# Design review: a minibinder against a Xanthomonadales JAB domain-containing protein

The binder covers a largely helical surface of its target, a JAB domain-containing protein from Xanthomonadales. One target helix runs through the site, presenting alanines and aromatic rings, with strands, loops and several charged side chains around it. The starting design has 66 residues in three helices.

Target sequence: MIGQNPLCDGQVLIEGEVLRALGTYRQHKSSDAEAGGLLLGFRRGPHLHVTACTQPFPADKRTRTSFKRTCAGHAEIAYMRWRTSQERMDYLGEWHSHPEAKASPSGIDLREWRKLLRDRRDALFFLIVGIDKHWFGIGMQSRIEPMSMRSADNEPLQAAPSAARDENCSHR

Starting design: MSSFLRWFRRLIMLFGPENDEEIADVIEVFIEIIERSSDSDEDDEYRRRALRILRELLEELRRRER

Predicted complex (target, then binder):
Amino acid sequence: MIGQNPLCDGQVLIEGEVLRALGTYRQHKSSDAEAGGLLLGFRRGPHLHVTACTQPFPADKRTRTSFKRTCAGHAEIAYMRWRTSQERMDYLGEWHSHPEAKASPSGIDLREWRKLLRDRRDALFFLIVGIDKHWFGIGMQSRIEPMSMRSADNEPLQAAPSAARDENCSHR
Amino acid sequence: MSSFLRWFRRLIMLFGPENDEEIADVIEVFIEIIERSSDSDEDDEYRRRALRILRELLEELRRRER
Repeated sequence: MIGQNPLCDGQVLIEGEVLRALGTYRQHKSSDAEAGGLLLGFRRGPHLHVTACTQPFPADKRTRTSFKRTCAGHAEIAYMRWRTSQERMDYLGEWHSHPEAKASPSGIDLREWRKLLRDRRDALFFLIVGIDKHWFGIGMQSRIEPMSMRSADNEPLQAAPSAARDENCSHR
Repeated sequence: MSSFLRWFRRLIMLFGPENDEEIADVIEVFIEIIERSSDSDEDDEYRRRALRILRELLEELRRRER
């Protein structure tokens, strides 16, 4: 998926593999615990390319409506990715799930995200996994704004010809 | 190496430390991660410098508690 950062001239690209991994944490059942982790990838000028995520660890504190990631596990993945990429792969933000059909940030989410943005000049990308619809946002300094993301998957190359070409398909 | 310290300072905020003790706990976890990391021979100098930086930060936090 790709979207325009409303706070600058940057774009956010998130790989389909990341979205598929996060989609496994949709809280379909009332007993499903909240999940969360880090978003990892590359900063290319004002652009963010999300290529990986961390996933819940047993030591993380999880309830149906809350998630607190612990440093162990998440930090190790972030460090190893950063080191093995010659310091090019960085953390780009965070994700967590909500037990609601259409995800939206809470006042608590916004307050915690503003803490993460303090003393930073670059963007952080925020993603909330909803049952039916995800929420996407971008933060810079003291501002957090929702992002409209368009699916690159709505433009897939068809594996075989169909009876009619979809107007939403990308050219091959 | 200054890129490591800048990266580290920004990363630890993602774990929500509220005071010097919680910051020290995060630093200790990172020290263990870096000590365990299996790197090439060229990365040994990098590890030593990163560990020195983190241990110096830990000592500074301990002094502020006195």

All structures and outcomes here are computed with a structure prediction model, not measured. Each trial modifies the current lead, the best design so far, and is compared with it.

## Trial 1: Tyr46Asn

The Tyr46Asn mutant should bind the target more avidly than the starting design. In the binder's third helix, Tyr46 lies against target Arg83 and hydrogen-bonds to target Glu87, whereas the smaller Asn makes no lasting contact. Binder Trp7 also loses its hydrogen bond to target Asp90, and binder Phe15 draws away from target Arg69 and Thr70. These losses do not explain the gain. The mutant becomes the current lead.

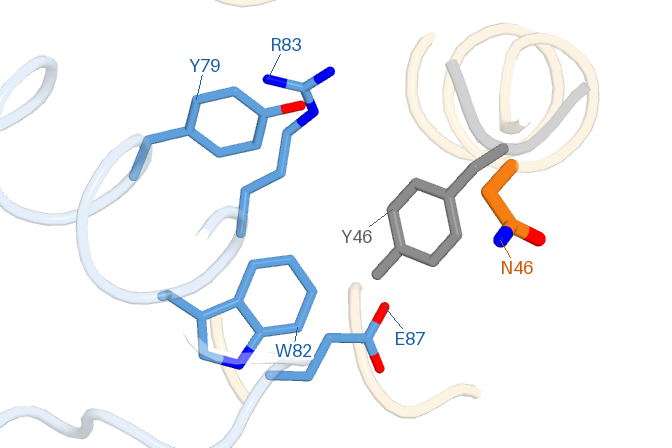
Tyr46Asn near target Tyr79, Trp82, Arg83 and Glu87, with the old side chain gray, the new one orange and target residues blue. Only one of the repeated predictions is pictured each time, with dashes for its possible hydrogen bonds; some don't hold up in repeat predictions, and the text doesn't count them.

## Trial 2: Gly16Tyr + Val26Ile + Asn46Phe

The predicted consequence of Gly16Tyr + Val26Ile + Asn46Phe for complex formation is a gain. None of the old residues has a lasting hold on the target. Now Tyr16, in the loop after the first helix, hydrogen-bonds to target Glu94 and rests against Glu112 and Leu116. Ile26, in the second helix, reaches target Cys71, while Phe46 settles against target Tyr79, Trp82 and Arg83. Binder Trp7 regains its bond to target Asp90, and both it and binder Leu11 add contact with target Tyr91.

Burying more nonpolar surface probably helps, although no single change can take the credit. All three are carried forward.

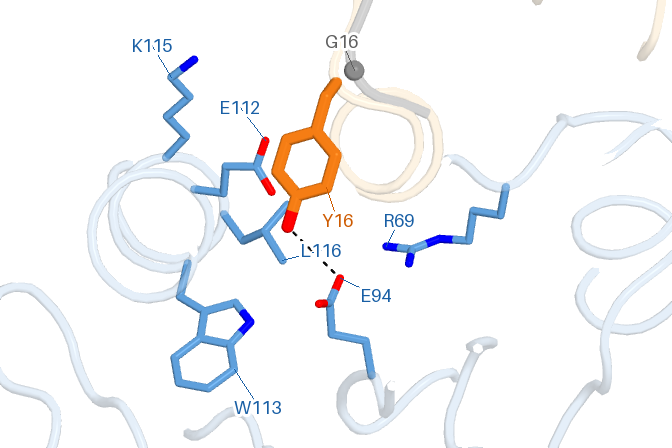
Gly16Tyr with target Arg69, Glu94, Glu112, Trp113, Lys115 and Leu116.

## Trial 3: Ser37Ala

With Ser37Ala, predicted affinity holds about steady. Ser37, in a binder loop, only grazes target Met80, and Ala brushes both Met80 and Tyr79. So peripheral a hydroxyl apparently matters little, and the current lead stays.

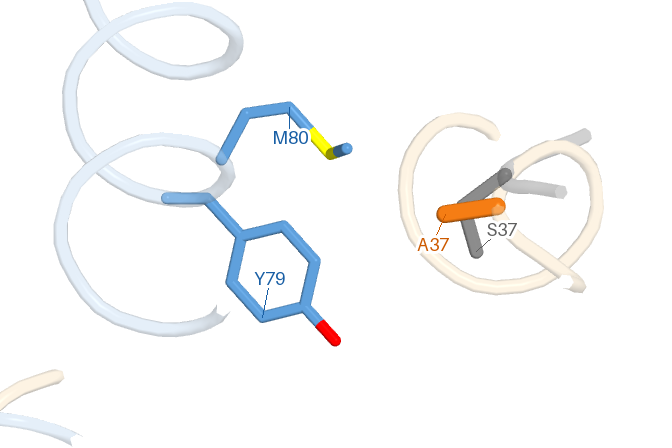
Ser37Ala beside target Tyr79 and Met80.

## Trial 4: Ser3Tyr

The thing to know about Ser3Tyr is that it leaves the modelled interaction much as it is. Ser3, near the start of the first helix, hydrogen-bonds to target Glu87. Tyr gives up that bond and only skims target Trp82 and Glu87. The bond seems dispensable, perhaps because water competes for it at the edge of the site. Ser3 is kept.

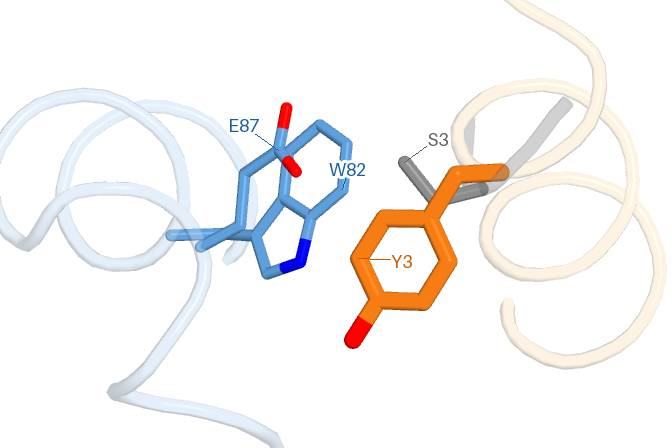
Ser3Tyr beside target Trp82 and Glu87.

## Trial 5: Trp7Arg

The Trp7Arg mutant should bind far less avidly than the current lead. From the first helix, Trp7 nestles among target Ala78, Tyr79, Trp82 and Tyr91, with hydrogen bonds to Asp90 and Tyr91. Arg keeps the Trp82 contact and forms a salt bridge with Asp90, but loses the rest. Binder Phe46 also parts from target Tyr79. An ion pair appears to be a poor substitute for a broad ring in this aromatic pocket, and the change is dropped.

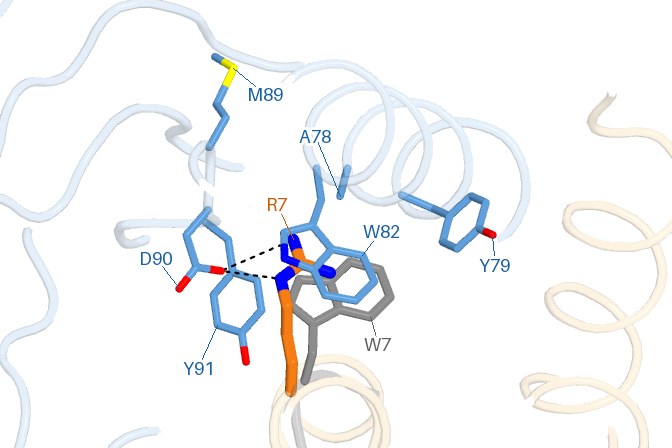
Trp7Arg among target Ala78, Tyr79, Trp82, Met89, Asp90 and Tyr91.

## Trial 6: Phe15Leu

For Phe15Leu, the predicted effect on complex formation is a loss. Phe15, at the end of the first helix, spreads across target Arg69, Thr70, Cys71, His74 and Ala75. Leu makes only glancing contact with Arg69 and Ala75, and binder Val29 and Phe30 lose touch with target Cys71. Being hydrophobic is seemingly not enough: the flat ring probably fills this patch and helps seat the second helix too. Phe15 stays.

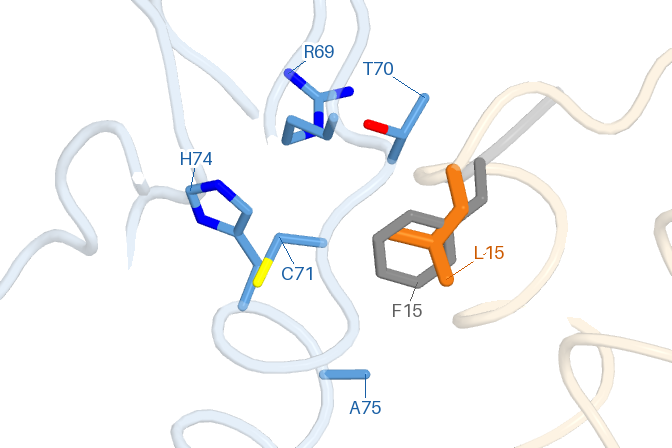
Phe15Leu against target Arg69, Thr70, Cys71, His74 and Ala75.

## Trial 7: Leu11Tyr

As a result of Leu11Tyr, predicted affinity decreases. Leu11, in the first helix, sits against target Tyr91 and shares a backbone hydrogen bond with it. Tyr also engages Tyr91 and adds target Ala78, while binder Arg10 picks up bonds to target Asp90 and Tyr91. However, binder Trp7 loses its Asp90 bond and its side-chain contact with Tyr91, and binder Phe30 leaves target Tyr79. The larger ring may disturb its neighbours more than its own contacts repay. Leu11 is retained.

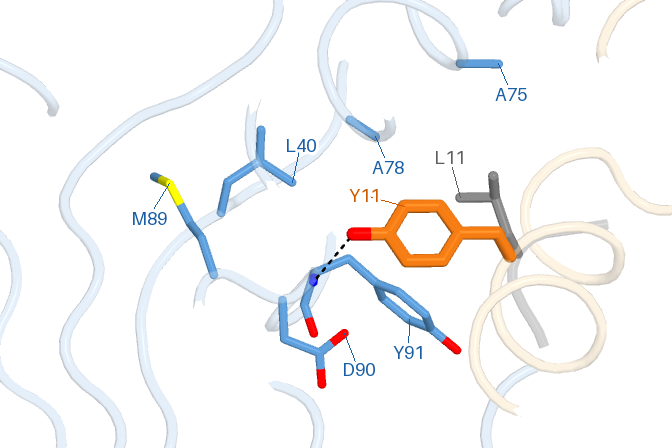
Leu11Tyr with target Leu40, Ala75, Ala78, Met89, Asp90 and Tyr91.

## Trial 8: Leu14Ile

Leu14Ile makes no real difference to the modelled interaction. Late in the first helix, either side chain meets target Leu38, Tyr91 and Leu116, and the backbone hydrogen bond to target Arg69 persists. Binder Leu11 gains target Ala78 but loses its bond to Tyr91, while binder Trp7 loosens from target Asp90 and Tyr91. The site seems indifferent to where this side chain branches, and the current lead stands.

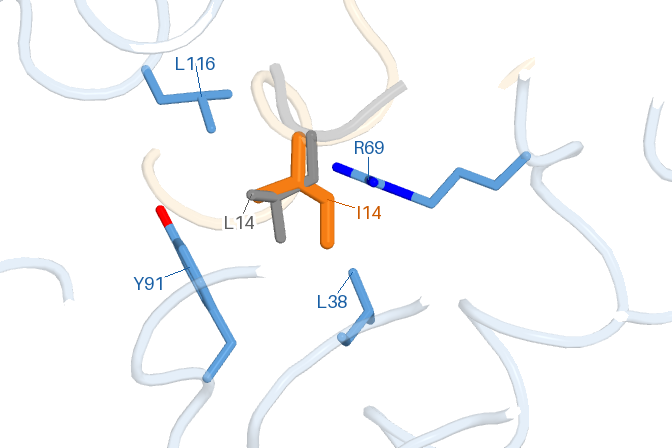
Leu14Ile among target Leu38, Arg69, Tyr91 and Leu116.

## Trial 9: Ser3Met

The Ser3Met mutant should bind about as well as the current lead. Met lies alongside target Glu87 where Ser hydrogen-bonds to it. Together with the Tyr result, this suggests that binder position 3 is permissive about both size and polarity. The change is not adopted.

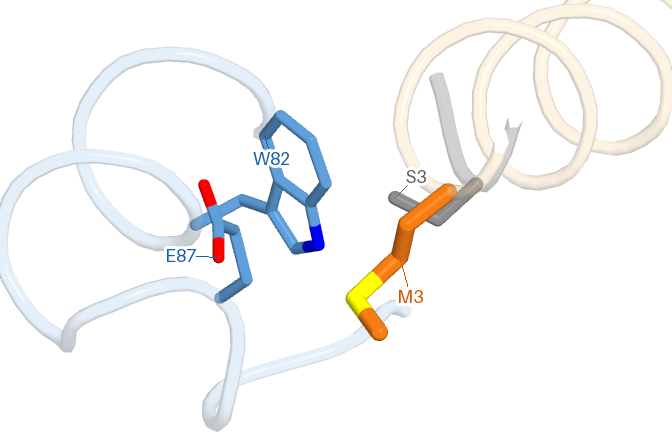
Ser3Met beside target Trp82 and Glu87.

## Trial 10: Phe4Tyr + Ile26Met + Ile34Lys

The computed consequence of Phe4Tyr + Ile26Met + Ile34Lys is a large loss in binding. In the first helix, Tyr4 keeps Phe's contact with target Trp82 and adds Tyr79. In the second, Met26 meets target Cys71 as Ile does, and Lys34 stays against target Tyr79, adding a hydrogen bond. Binder Glu42 gains a salt bridge with target Arg83, and binder Leu11 reaches target Ala75. Meanwhile, binder Arg10, Val29 and Ile33 lose contact with target Tyr91, Cys71 and Ala75, respectively.

Placing a charge in the nonpolar face at position 34 is one plausible cost, but the trial cannot separate the changes. None is kept.

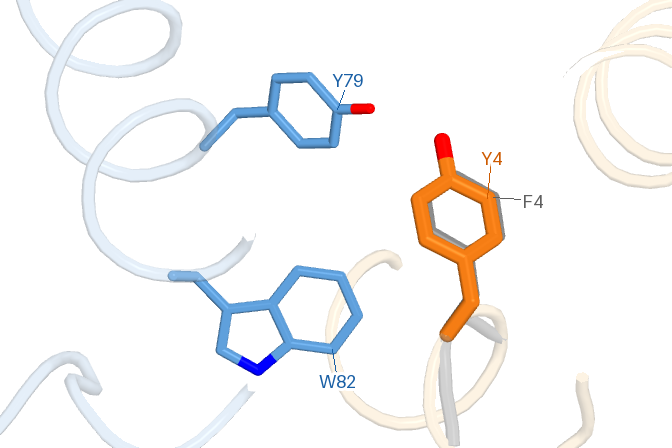
Phe4Tyr beside target Tyr79 and Trp82.

## Trial 11: Leu14Met

Predicted affinity is essentially unchanged by Leu14Met. Met keeps Leu's contacts with target Leu38, Tyr91 and Leu116 and the backbone bond to Arg69, and extends to Gly93. Binder Leu11 gains target Ala78, while binder Arg10 slips off target Tyr91. The extra reach brings no evident benefit, so the current lead remains.

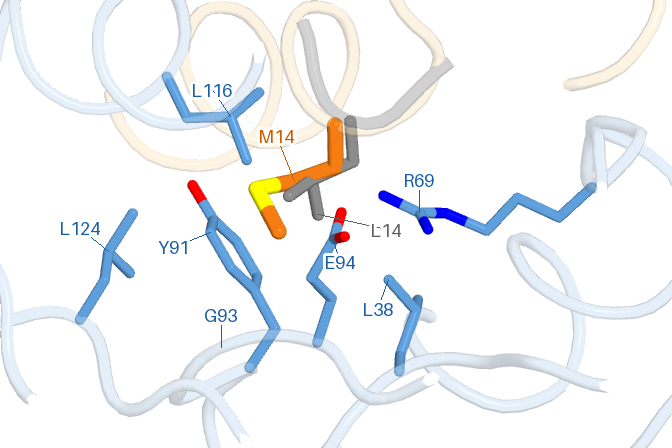
Leu14Met with target Leu38, Arg69, Tyr91, Gly93, Glu94, Leu116 and Leu124.

## Trial 12: Leu14Ala

The thing to know about Leu14Ala is that it strengthens the modelled interaction. Ala keeps the backbone bond to target Arg69 and the contact with Tyr91, but cannot reach Leu38 or Leu116. Binder Leu11 gains target Ala78, binder Trp7 and Arg10 no longer rest against target Tyr91, and the bond from Trp7 to target Asp90 goes.

The contacts alone do not account for the gain. Since Leu, Ile and Met perform alike, a small side chain may let the helix settle more comfortably, and Ala's strong helical preference could also help. This becomes the current lead.

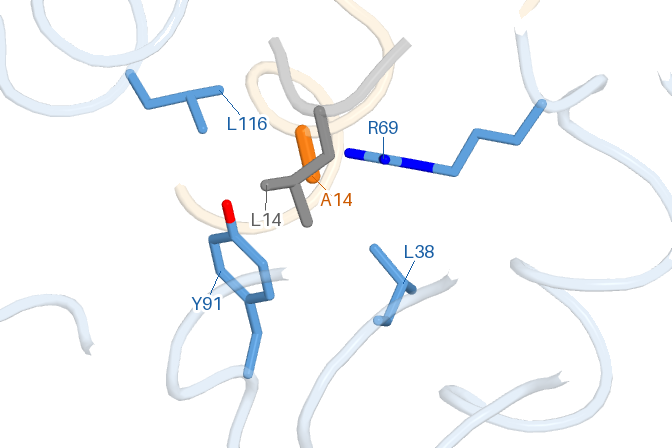
Leu14Ala among target Leu38, Arg69, Tyr91 and Leu116.

## Trial 13: Arg10Tyr

The Arg10Tyr mutant should bind much as the current lead does. Arg10, in the first helix, forms a salt bridge with target Asp122 and leans on Arg120, with the positive charges of target Arg120 and Arg43 close by. Tyr keeps the Arg120 contact and hydrogen-bonds to the backbone of target Asp119, while binder Arg6 takes over the Asp122 salt bridge. These exchanges may roughly cancel. Arg10 stays.

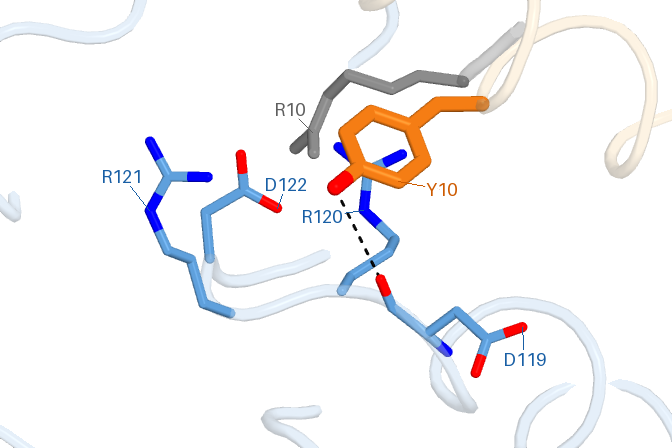
Arg10Tyr beside target Asp119, Arg120, Arg121 and Asp122.

## Trial 14: Trp7Tyr

For complex formation, Trp7Tyr means a predicted loss. In the current lead, Trp7 rests against target Ala78, Tyr79 and Trp82. Tyr keeps the aromatic partners, but trades the nonpolar contact with Ala78 for hydrogen bonds to the backbone of Ala78 and Tyr79. Its smaller ring probably fills the pocket less well, and the change is set aside.

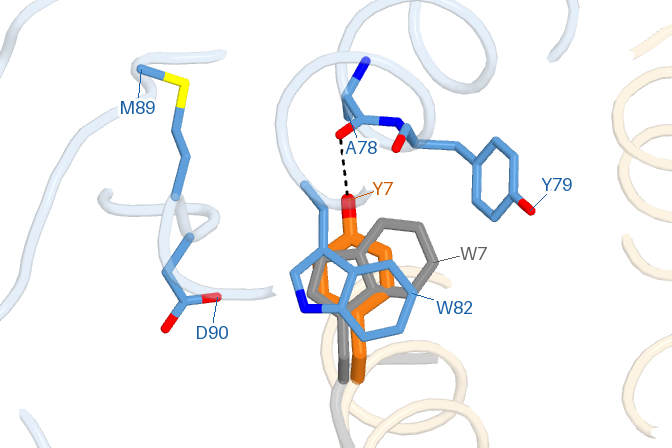
Trp7Tyr among target Ala78, Tyr79, Trp82, Met89 and Asp90.

## Trial 15: Trp7Gln

As a result of Trp7Gln, predicted affinity falls sharply. Gln touches only target Trp82, giving up Ala78 and Tyr79. As neutral Gln and charged Arg both cost a great deal and Tyr costs less, the likely requirement is a large aromatic surface. Trp7 is retained.

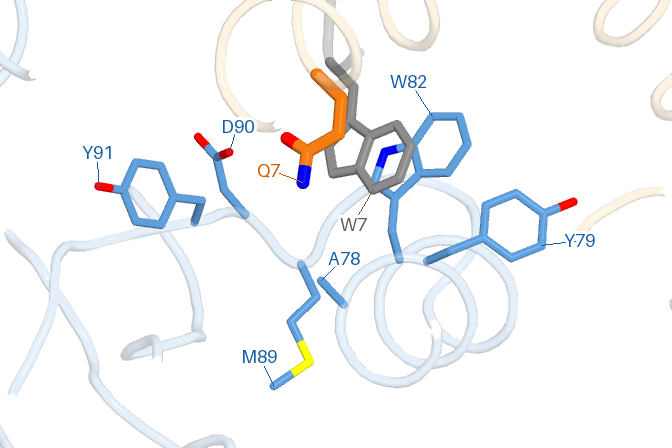
Trp7Gln among target Ala78, Tyr79, Trp82, Met89, Asp90 and Tyr91.

## Trial 16: Ser3Tyr + Asp43Glu + Phe46Glu

Ser3Tyr + Asp43Glu + Phe46Glu leaves the modelled interaction about where it is. Tyr3 again swaps the hydrogen bond to target Glu87 for light contact with Trp82 and Glu87. In the third helix, Glu43 does not maintain Asp's salt bridge with target Arg83. Glu46 abandons Phe's contacts with target Tyr79, Trp82 and Arg83, and sits near the similarly charged Glu87. That all this is tolerated suggests the third helix contributes little at the interface. The changes are not carried forward.

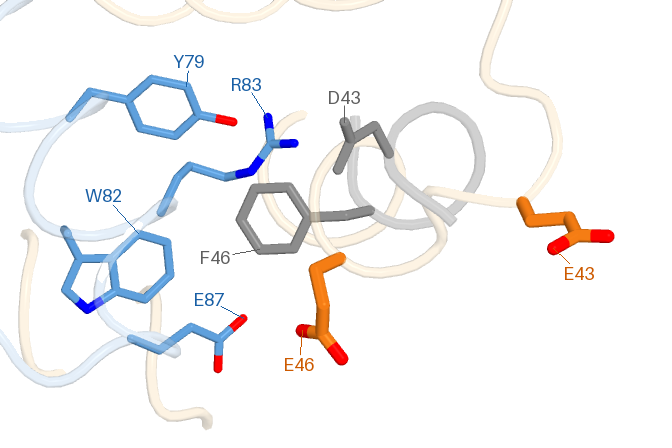
Phe46Glu + Asp43Glu near target Tyr79, Trp82, Arg83 and Glu87.

## The final design

The best design is the one from trial 12, which differs from the start by Leu14Ala + Gly16Tyr + Val26Ile + Tyr46Phe. It is predicted to bind far better than the starting design, and its interface is modelled with confidence.

Final sequence: MSSFLRWFRRLIMAFYPENDEEIADIIEVFIEIIERSSDSDEDDEFRRRALRILRELLEELRRRER

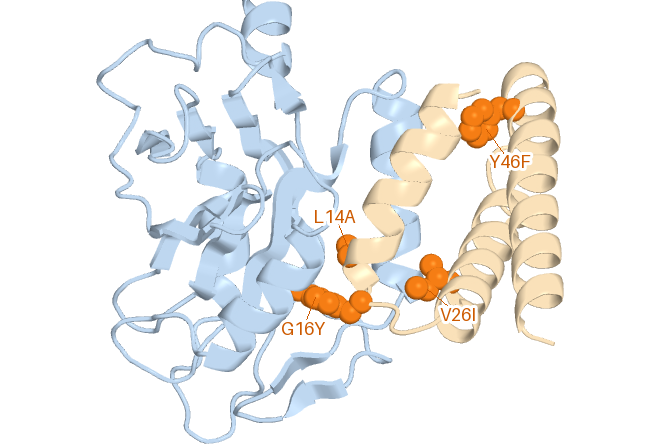
The final complex, with the target pale blue, the binder pale orange and the side chains that differ from the start as orange spheres.

## What this target wants from a binder

The predictions favor aromatic anchors on the binder's first helix: Trp at position 7 against target Ala78, Tyr79 and Trp82, and Phe at 15 against target Arg69, Cys71, His74 and Ala75. Between them, they prefer Leu to Tyr at 11, and Ala to larger hydrophobic residues at 14.

The favored design also covers the target helix from Cys71 to Tyr79 with binder Ile26, Val29, Phe30, Ile33 and Ile34, and extends binder Tyr16 to target Glu94, Glu112 and Leu116. None of these is tested alone. Binder positions 3, 10 and 37, and probably 43 and 46, look tolerant.

The predictions argue against shrinking either anchor, adding bulk at 11, or combining Tyr4, Met26 and Lys34. New hydrogen bonds and salt bridges do not make up for lost nonpolar fit in these models, so they favor preserving that fit first.